# Substitutions in a minibinder against a Ferrimonas winged helix protein

The target is a winged helix DNA-binding domain-containing protein from Ferrimonas.

Target sequence: MTDVLCHREQARMLCLLNHYRSIQRACYQSKALCLSPEHSGELLRLKLAYGHGGLQARARGADTSNPLSLTQQGRRLFLQLDSWTECQRRSMQRLLQQSLAA

Starting binder: SRLMMLLKLTAMQKVSDALLEMVIRGEISFEEGMRQIEGIHEKLLAVPEGDPERVKEIVRELAEKNGLEEMYREFMEAAEEIEEELAAAAQ

This is the structural model for those sequences.
């Protein structure tokens, strides 16, 4: 088996990218992830997230339906994507500093 | 210079987006994509002032390696627009 043949992993990465800002915001603010039923179903089907009862969503301050938390796999993949974004940000900062010094 | 900053920034954006898309499609692994991104960012940052052609060469080489001809075309179009705008502003 090769990395090219893992279609389910590719679908998981795409799904996380489509919801990246919502997931990042929820994680940063310690809030449940709340998406439309269609999008929630996508995350659940790909085993990127699992559902909560309404009580836990209310305790974490969520105000929308279908509260979710990331699975261990969902968190691992999200952290990979987050590291990509950070790498880009750091390089652009270095470029700006290089330009200002010039 | 402003030309060099804009060319390098555009290159970083176009290359990063294209490589991430390859990773998503499973054409390269996440680890390979990260390695290539880190490598190209270092190459681009190392290009000295007054050598915009080296920036274009770096992007071309990466595009040839990964089969990213459309990304290279988009980068060159953006580079041409940047050069035209800066030349016009210098009038």
């Amino acid at each position: 088996m090769t990395d090219v043949l893992c279609h389910r992993e590719q679908a998981r990465m795409l799904c996380l990218l489509n919801h990246y800002r919502s997931i990042q915001r929820a994680c940063y603010q310690s809030k449940a992830l709340c998406l439309s039923p269609e999008h929630s179903g996508e995350l659940l089907r790909l085993k990127l997230a699992y559902g909560h009862g309404g009580l836990q969503a209310r305790a974490r301050g969520a105000d929308t339906s279908n509260p979710l938390s990331l699975t261990q796999q969902g968190r691992r993949l999200f952290l990979q994507l987050d590291s990509w974004t950070e790498c880009q940000r750091r390089s652009m900062q270095r470029l700006l500093q290089q330009s200002l010094a010039a | 210079s402003r030309l060099m900053m804009l060319l390098k920034l555009t290159a970083m954006q176009k290359v990063s987006d294209a490589l991430l898309e390859m990773v998503i499609r499973g054409e390269i692994s996440f680890e390979e994509g990260m390695r290539q991104i880190e490598g190209i960012h270092e190459k681009l940052l190392a290009v000295p002032e007054g050598d915009p052609e080296r920036v274009k060469e770096i992007v071309r080489e990466l595009a040839e390696k990964n089969g990213l001809e459309e990304m290279y075309r988009e980068f060159m179009e953006a580079a041409e627009e940047i050069e035209e705008e800066l030349a016009a502003a210098a009038q």

All structures and binding effects described here come from computation, not measurement.

## 1. L9Q and I37M

L9Q with I37M, compared with the starting binder, is predicted to reduce affinity sharply. In the binder, Leu9 of helix 1 rests against the target's Met92 and Leu95, and Ile37 of helix 2 against its Trp84. The new design has no reliable bound structure. Polar glutamine probably suits that greasy patch poorly, though methionine may share the blame.

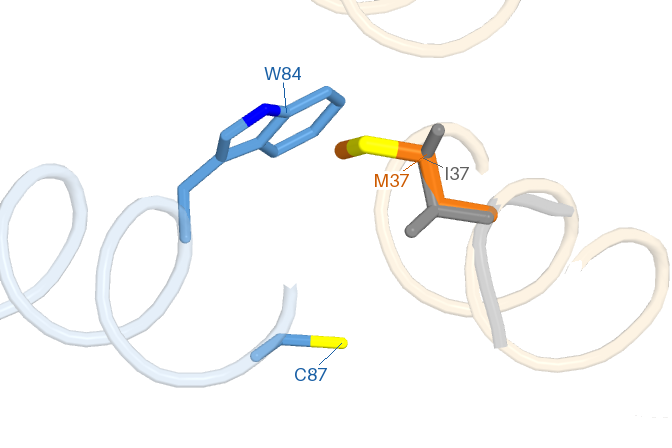
I37M on the earlier pose near target Trp84 and Cys87, with the old side chain gray, the new one orange and target residues blue. Only one of the repeated predictions is pictured each time, with dashes for its possible hydrogen bonds; the text counts only contacts that most of the models share.

## 2. E42F and L45M

With E42F and L45M, predicted binding is much worse. On helix 2, Glu42 forms a salt bridge with target Arg94, while Leu45 lies against the target's Arg94 and Leu95 and makes a backbone hydrogen bond with its Gln98. Phenylalanine cannot pair with arginine's charge as glutamate does, which may be why no convincing complex emerges.

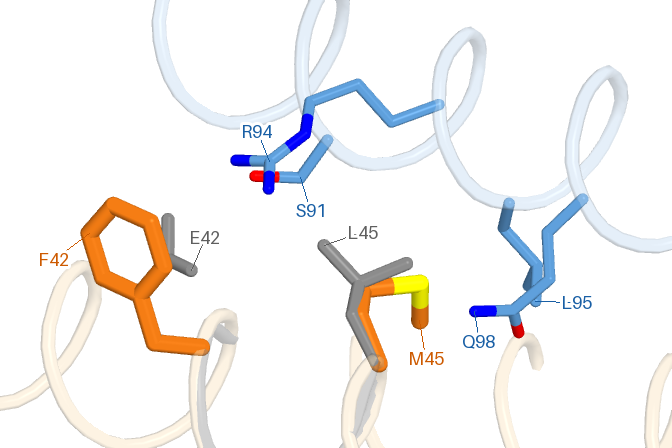
E42F and L45M overlaid on the earlier pose, beside target Arg94, Leu95 and Gln98.

## 3. S16H and R25Q

The design carrying S16H and R25Q is predicted to be strongly affinity-lowering. Both sites are on helix 1: Ser16 hydrogen-bonds to the target's Trp84 and Gln88, whereas Arg25 only grazes its Gln10. The binder can no longer be placed with confidence. A histidine ring crowding the space of a small hydroxyl is the likelier cause.

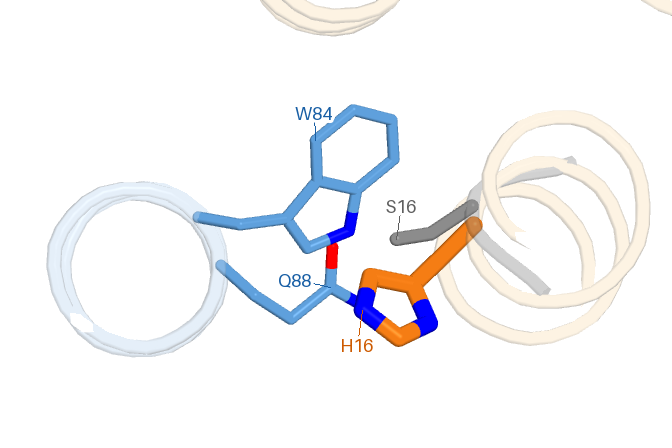
S16H superimposed on the earlier pose, with target Trp84 and Gln88.

## 4. E38M and H41F

For this binder, E38M with H41F is expected to help binding. His41 on helix 2 contacts the target's Gln88 and Ser91, hydrogen-bonding to the serine. Phe41 gives up that bond but covers both residues and target Cys87 too. Met38, like the glutamate before it, only brushes Cys87.

Elsewhere, binder Met12 gains contact with target Met92 and Leu95, and binder Ile24 with target Met13, while binder Lys8 loses its hydrogen bond to target Gln98. Broader nonpolar packing plausibly outweighs the lost bonds, though neither substitution can be credited alone. This becomes the best design so far.

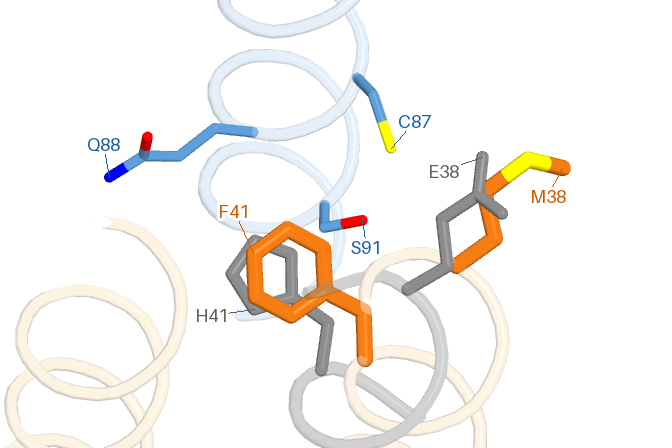
H41F and E38M beside target Cys87, Gln88 and Ser91.

## 5. L20M and G33L

L20M with G33L, compared with the best design so far, is predicted to weaken affinity greatly. Leu20 on helix 1 nestles against the target's Leu81 and Trp84, and Gly33 on helix 2 lies just within reach of the same tryptophan. No dependable binding mode is found. Leucine may not fit where glycine had no side chain, or flexible methionine may pack less neatly.

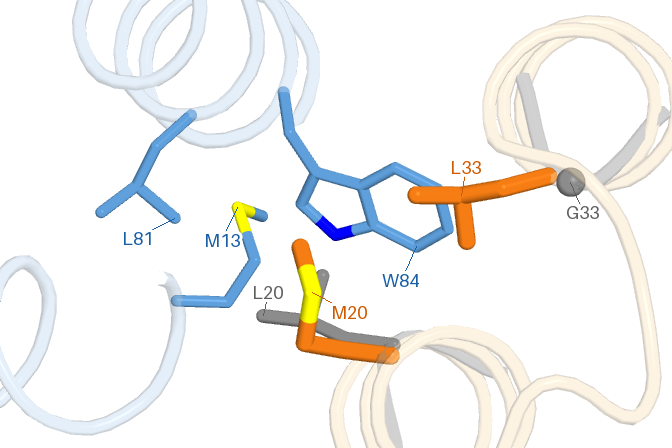
L20M and G33L placed on the earlier pose, near target Met13, Leu81 and Trp84.

## 6. S16Y and F30E

Computed binding falls steeply with S16Y and F30E. Tyrosine replaces the small serine bonded to target Trp84 and Gln88, and glutamate replaces a helix 2 ring lying against target Gln80 and Trp84. Either added bulk or a charge beside the tryptophan could explain why the complex is left uncertain.

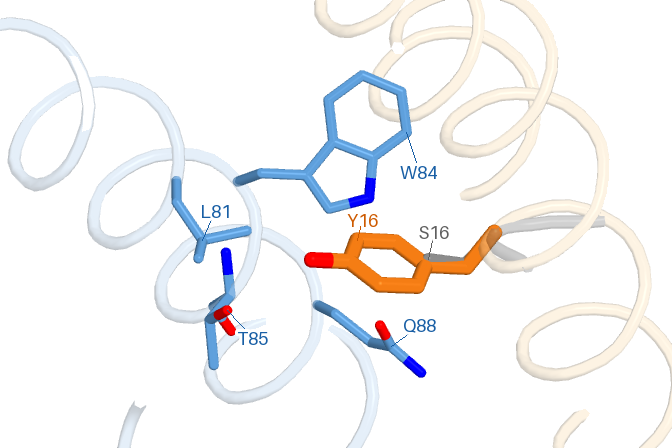
S16Y on the earlier pose, among target Leu81, Trp84, Thr85 and Gln88.

## 7. I24L and M38Q

The design with I24L and M38Q is modelled as affinity-lowering. Ile24 on helix 1 touches the target's Met13 and Leu14; leucine meets its Leu17 instead. Gln38 stays as marginal to target Cys87 as methionine was. Branching position may therefore matter at residue 24, although the added polarity at 38 could also contribute.

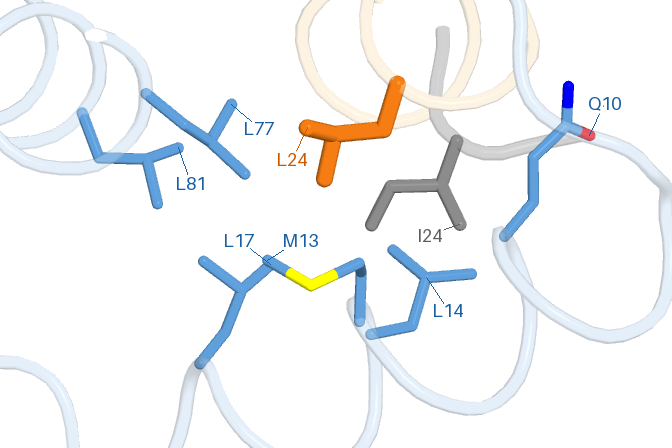
I24L with nearby target residues, including Met13, Leu14 and Leu17.

## 8. S16W and M34I

S16W with M34I is expected to hinder binding severely. Met34 on helix 2 lies across the target's Trp84 and Cys87, and shorter, branched isoleucine may not reproduce that fit. Tryptophan is also another ring in place of Ser16, whose bonds to target Trp84 and Gln88 may need a compact side chain. Again, no trustworthy complex results.

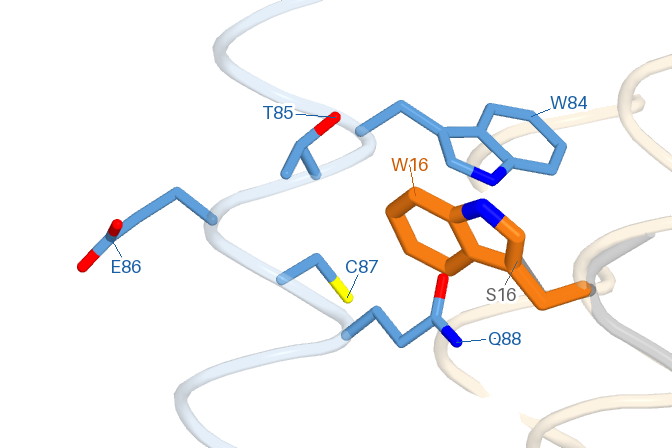
S16W overlaid on the earlier pose, beside target Trp84 through Gln88.

## 9. M12N and F41N

M12N with F41N is predicted to reduce affinity relative to the best design so far. Met12 on helix 1 contacts the target's Ser91, Met92 and Leu95; asparagine keeps the latter two and hydrogen-bonds to its Gln88. Asn41 retains Ser91 but loses the phenylalanine's contacts with Cys87 and Gln88.

Binder Lys8 regains its bond to target Gln98, and binder Leu9 and Leu45 pick up target Leu96 and Gln98, respectively. These gains apparently cannot replace the surface buried by larger nonpolar side chains.

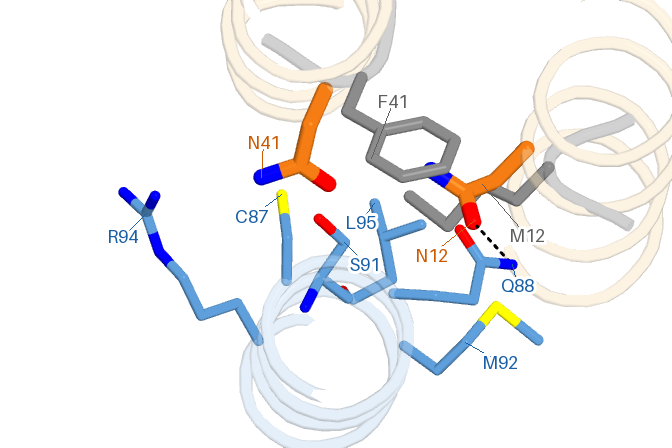
M12N and F41N near target Cys87, Gln88, Ser91, Met92 and Leu95.

## 10. F30H and E42L

With F30H and E42L, modelled binding worsens greatly. Histidine offers the target's Gln80 and Trp84 a smaller, more polar ring than Phe30, and leucine cannot maintain Glu42's salt bridge to target Arg94. Either change could leave the binder without a well-defined position.

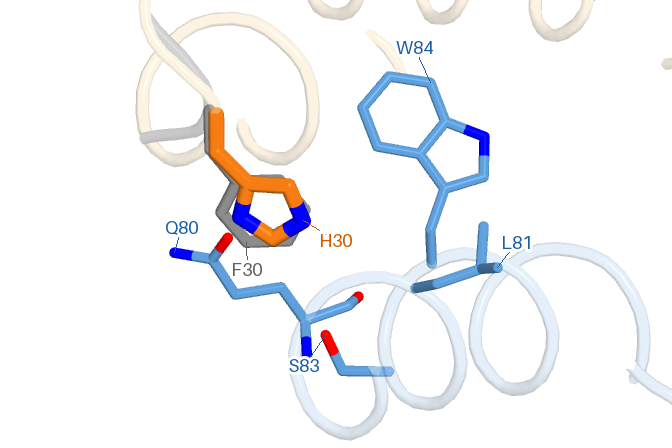
F30H superimposed on the earlier pose, with target Gln80, Leu81, Ser83 and Trp84.

## 11. I37K and L86E

The design carrying I37K and L86E is predicted to be affinity-enhancing. Ile37 contacts only target Trp84. Lys37 lies along the target's Trp84, Cys87 and Gln88, hydrogen-bonding to the Trp84 backbone and to Gln88. Its long carbon chain and terminal amine seem suited to this partly polar surface.

Binder residue 86, on helix 4, makes no lasting target contact before or after, though an indirect effect is possible. Binder Ser29 gains contact with target Asp3, while binder Val23 leaves Trp84. Both substitutions are carried forward.

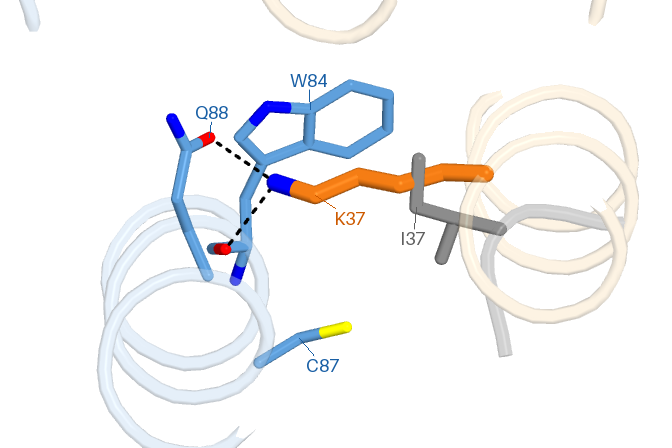
I37K beside target Trp84, Cys87 and Gln88.

## 12. K8L and E42T

K8L with E42T is expected to hinder binding greatly. In the best design so far, Lys8 on helix 1 rests on target Leu95 and hydrogen-bonds to target Gln98. Leucine cannot make that bond, threonine cannot form the salt bridge to target Arg94, and no credible complex appears. Design 4 improved while losing the Lys8 bond, so the salt bridge is the stronger suspect.

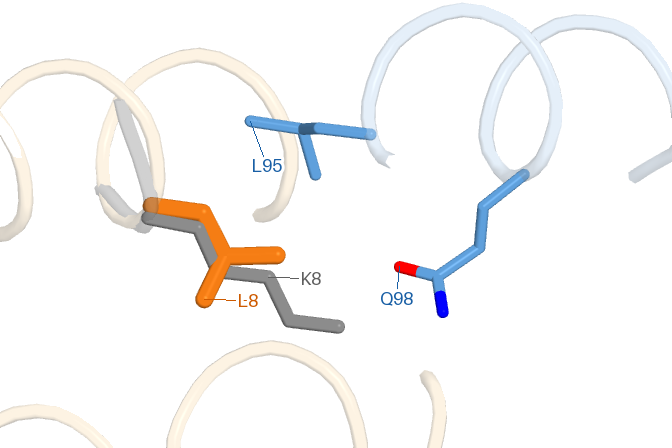
K8L placed on the earlier pose, near target Leu95 and Gln98.

## 13. Q13M and K37Q

Q13M with K37Q, compared with the best design so far, is predicted to cut affinity sharply. The binder's Gln13, on helix 1, sits against target Met92, which the new methionine scarcely reaches. Gln37 still touches the target's Trp84 and Cys87 and hydrogen-bonds to Trp84, but loses lysine's bond to the backbone and its hold on Gln88.

The binder shifts: its Ser16 and Val23 gain packing with target Gln88 and Trp84, respectively, and its Ser29 leaves target Asp3. Glutamine's shorter reach and missing charge may contribute.

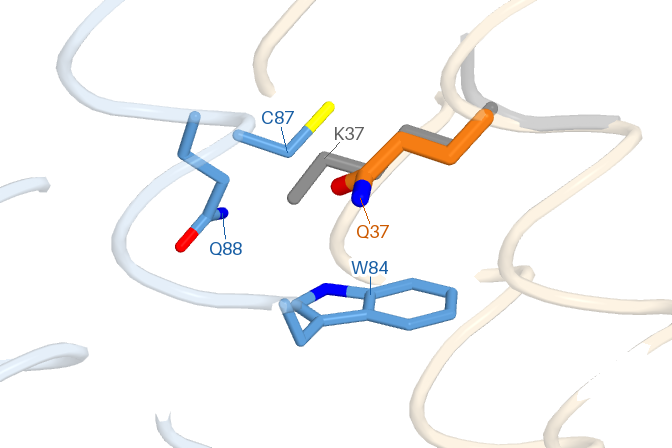
K37Q near target Trp84, Cys87 and Gln88, with the old binder laid onto the new pose.

## 14. M4A and V47A

With M4A and V47A, predicted binding improves. Neither site, on helix 1 and in a loop respectively, contacts the target consistently before or after. Binder Met5 gains packing with target Leu96, and Met38 with target Cys87. Binder Gln13 leaves target Met92, and Lys37 loses its packing and hydrogen bond with target Gln88, which thus seem dispensable. The contacts offer no clear explanation for the gain. This becomes the best design so far.

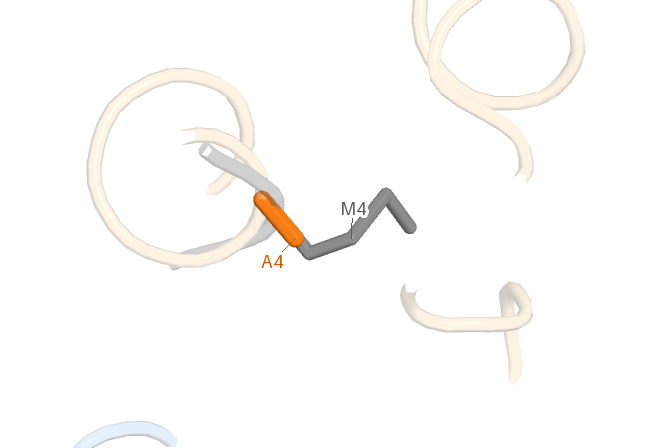
M4A, with no target residue near enough to be drawn.

## 15. S29L and E42L

The design with S29L and E42L is modelled as strongly affinity-lowering. Ser29, in a binder loop, hydrogen-bonds to the backbone of target Thr2 and touches target Asp3. The leucines remove both that hydroxyl and the charge paired with target Arg94. As with every replacement of Glu42, the bound structure is unreliable.

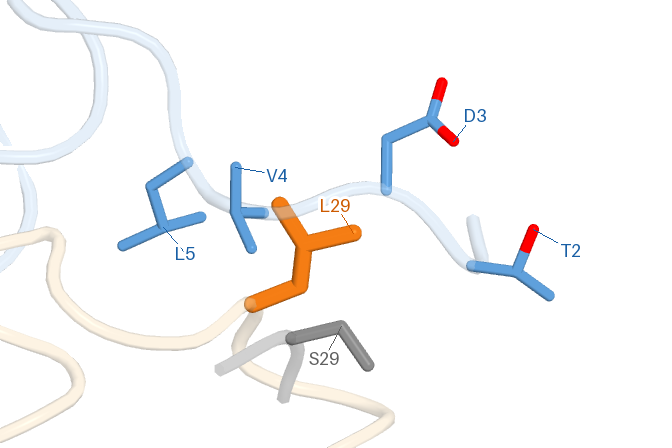
S29L on the earlier pose, beside target Thr2, Asp3, Val4 and Leu5.

## 16. M5L and L20V

For this binder, M5L with L20V is expected to impair binding severely. On helix 1, Met5 reaches the target's Leu96 and Ser99, and Leu20 fits against its Leu17, Leu81 and Trp84. Both replacements are nonpolar but shorter, and no confident placement results. The earlier design with longer methionine at 20 also fared badly, so shape may matter as well as reach.

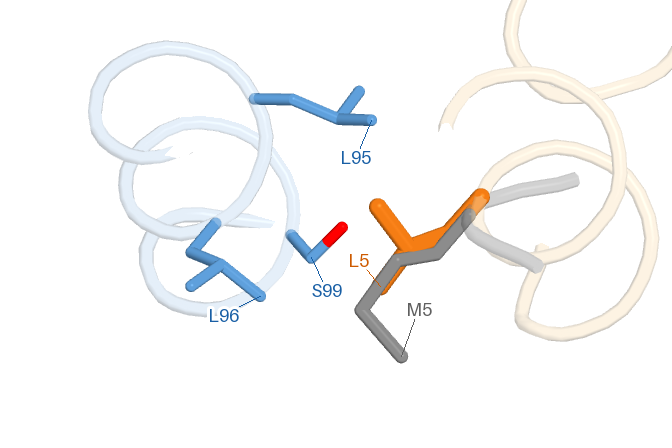
M5L overlaid on the earlier pose, near target Leu95, Leu96 and Ser99.

## What the predictions favor

Design 14 is the best overall, combining M4A, I37K, E38M, H41F, V47A and L86E. It is predicted to bind far better than the starting binder, with a confidently modelled interface.

Final binder: SRLAMLLKLTAMQKVSDALLEMVIRGEISFEEGMRQKMGIFEKLLAAPEGDPERVKEIVRELAEKNGLEEMYREFMEAAEEIEEEEAAAAQ

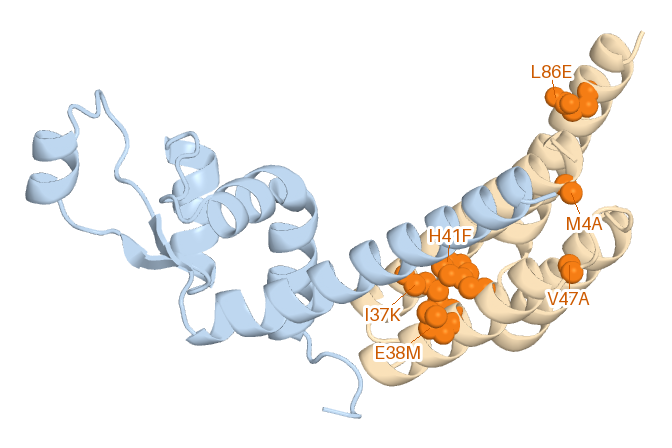
The final complex, with the target pale blue, the binder pale orange and side chains that differ from the start as orange spheres.

Because substitutions came in pairs, single-position preferences remain inferences. The predictions favor nonpolar cover around target Trp84 from binder Leu19, Leu20, Phe30 and Met34, continued by Met38 and Phe41 over the target's Cys87, Gln88 and Ser91. Binder Met5, Leu9, Met12 and Leu45 cover the target stretch from Met92 to Leu96, and Ile24 meets target Met13 and Leu14.

The favored polar residues on the binder are small Ser16 for target Trp84 and Gln88, long Lys37 for the Trp84 backbone, acidic Glu42 for Arg94, and Ser29 for the Thr2 backbone. The predictions argue against rings at 16, loss of the charge at 42, polar replacements at 9, 12, 30 or 41, and assuming that similar nonpolar side chains are interchangeable at 20 or 24.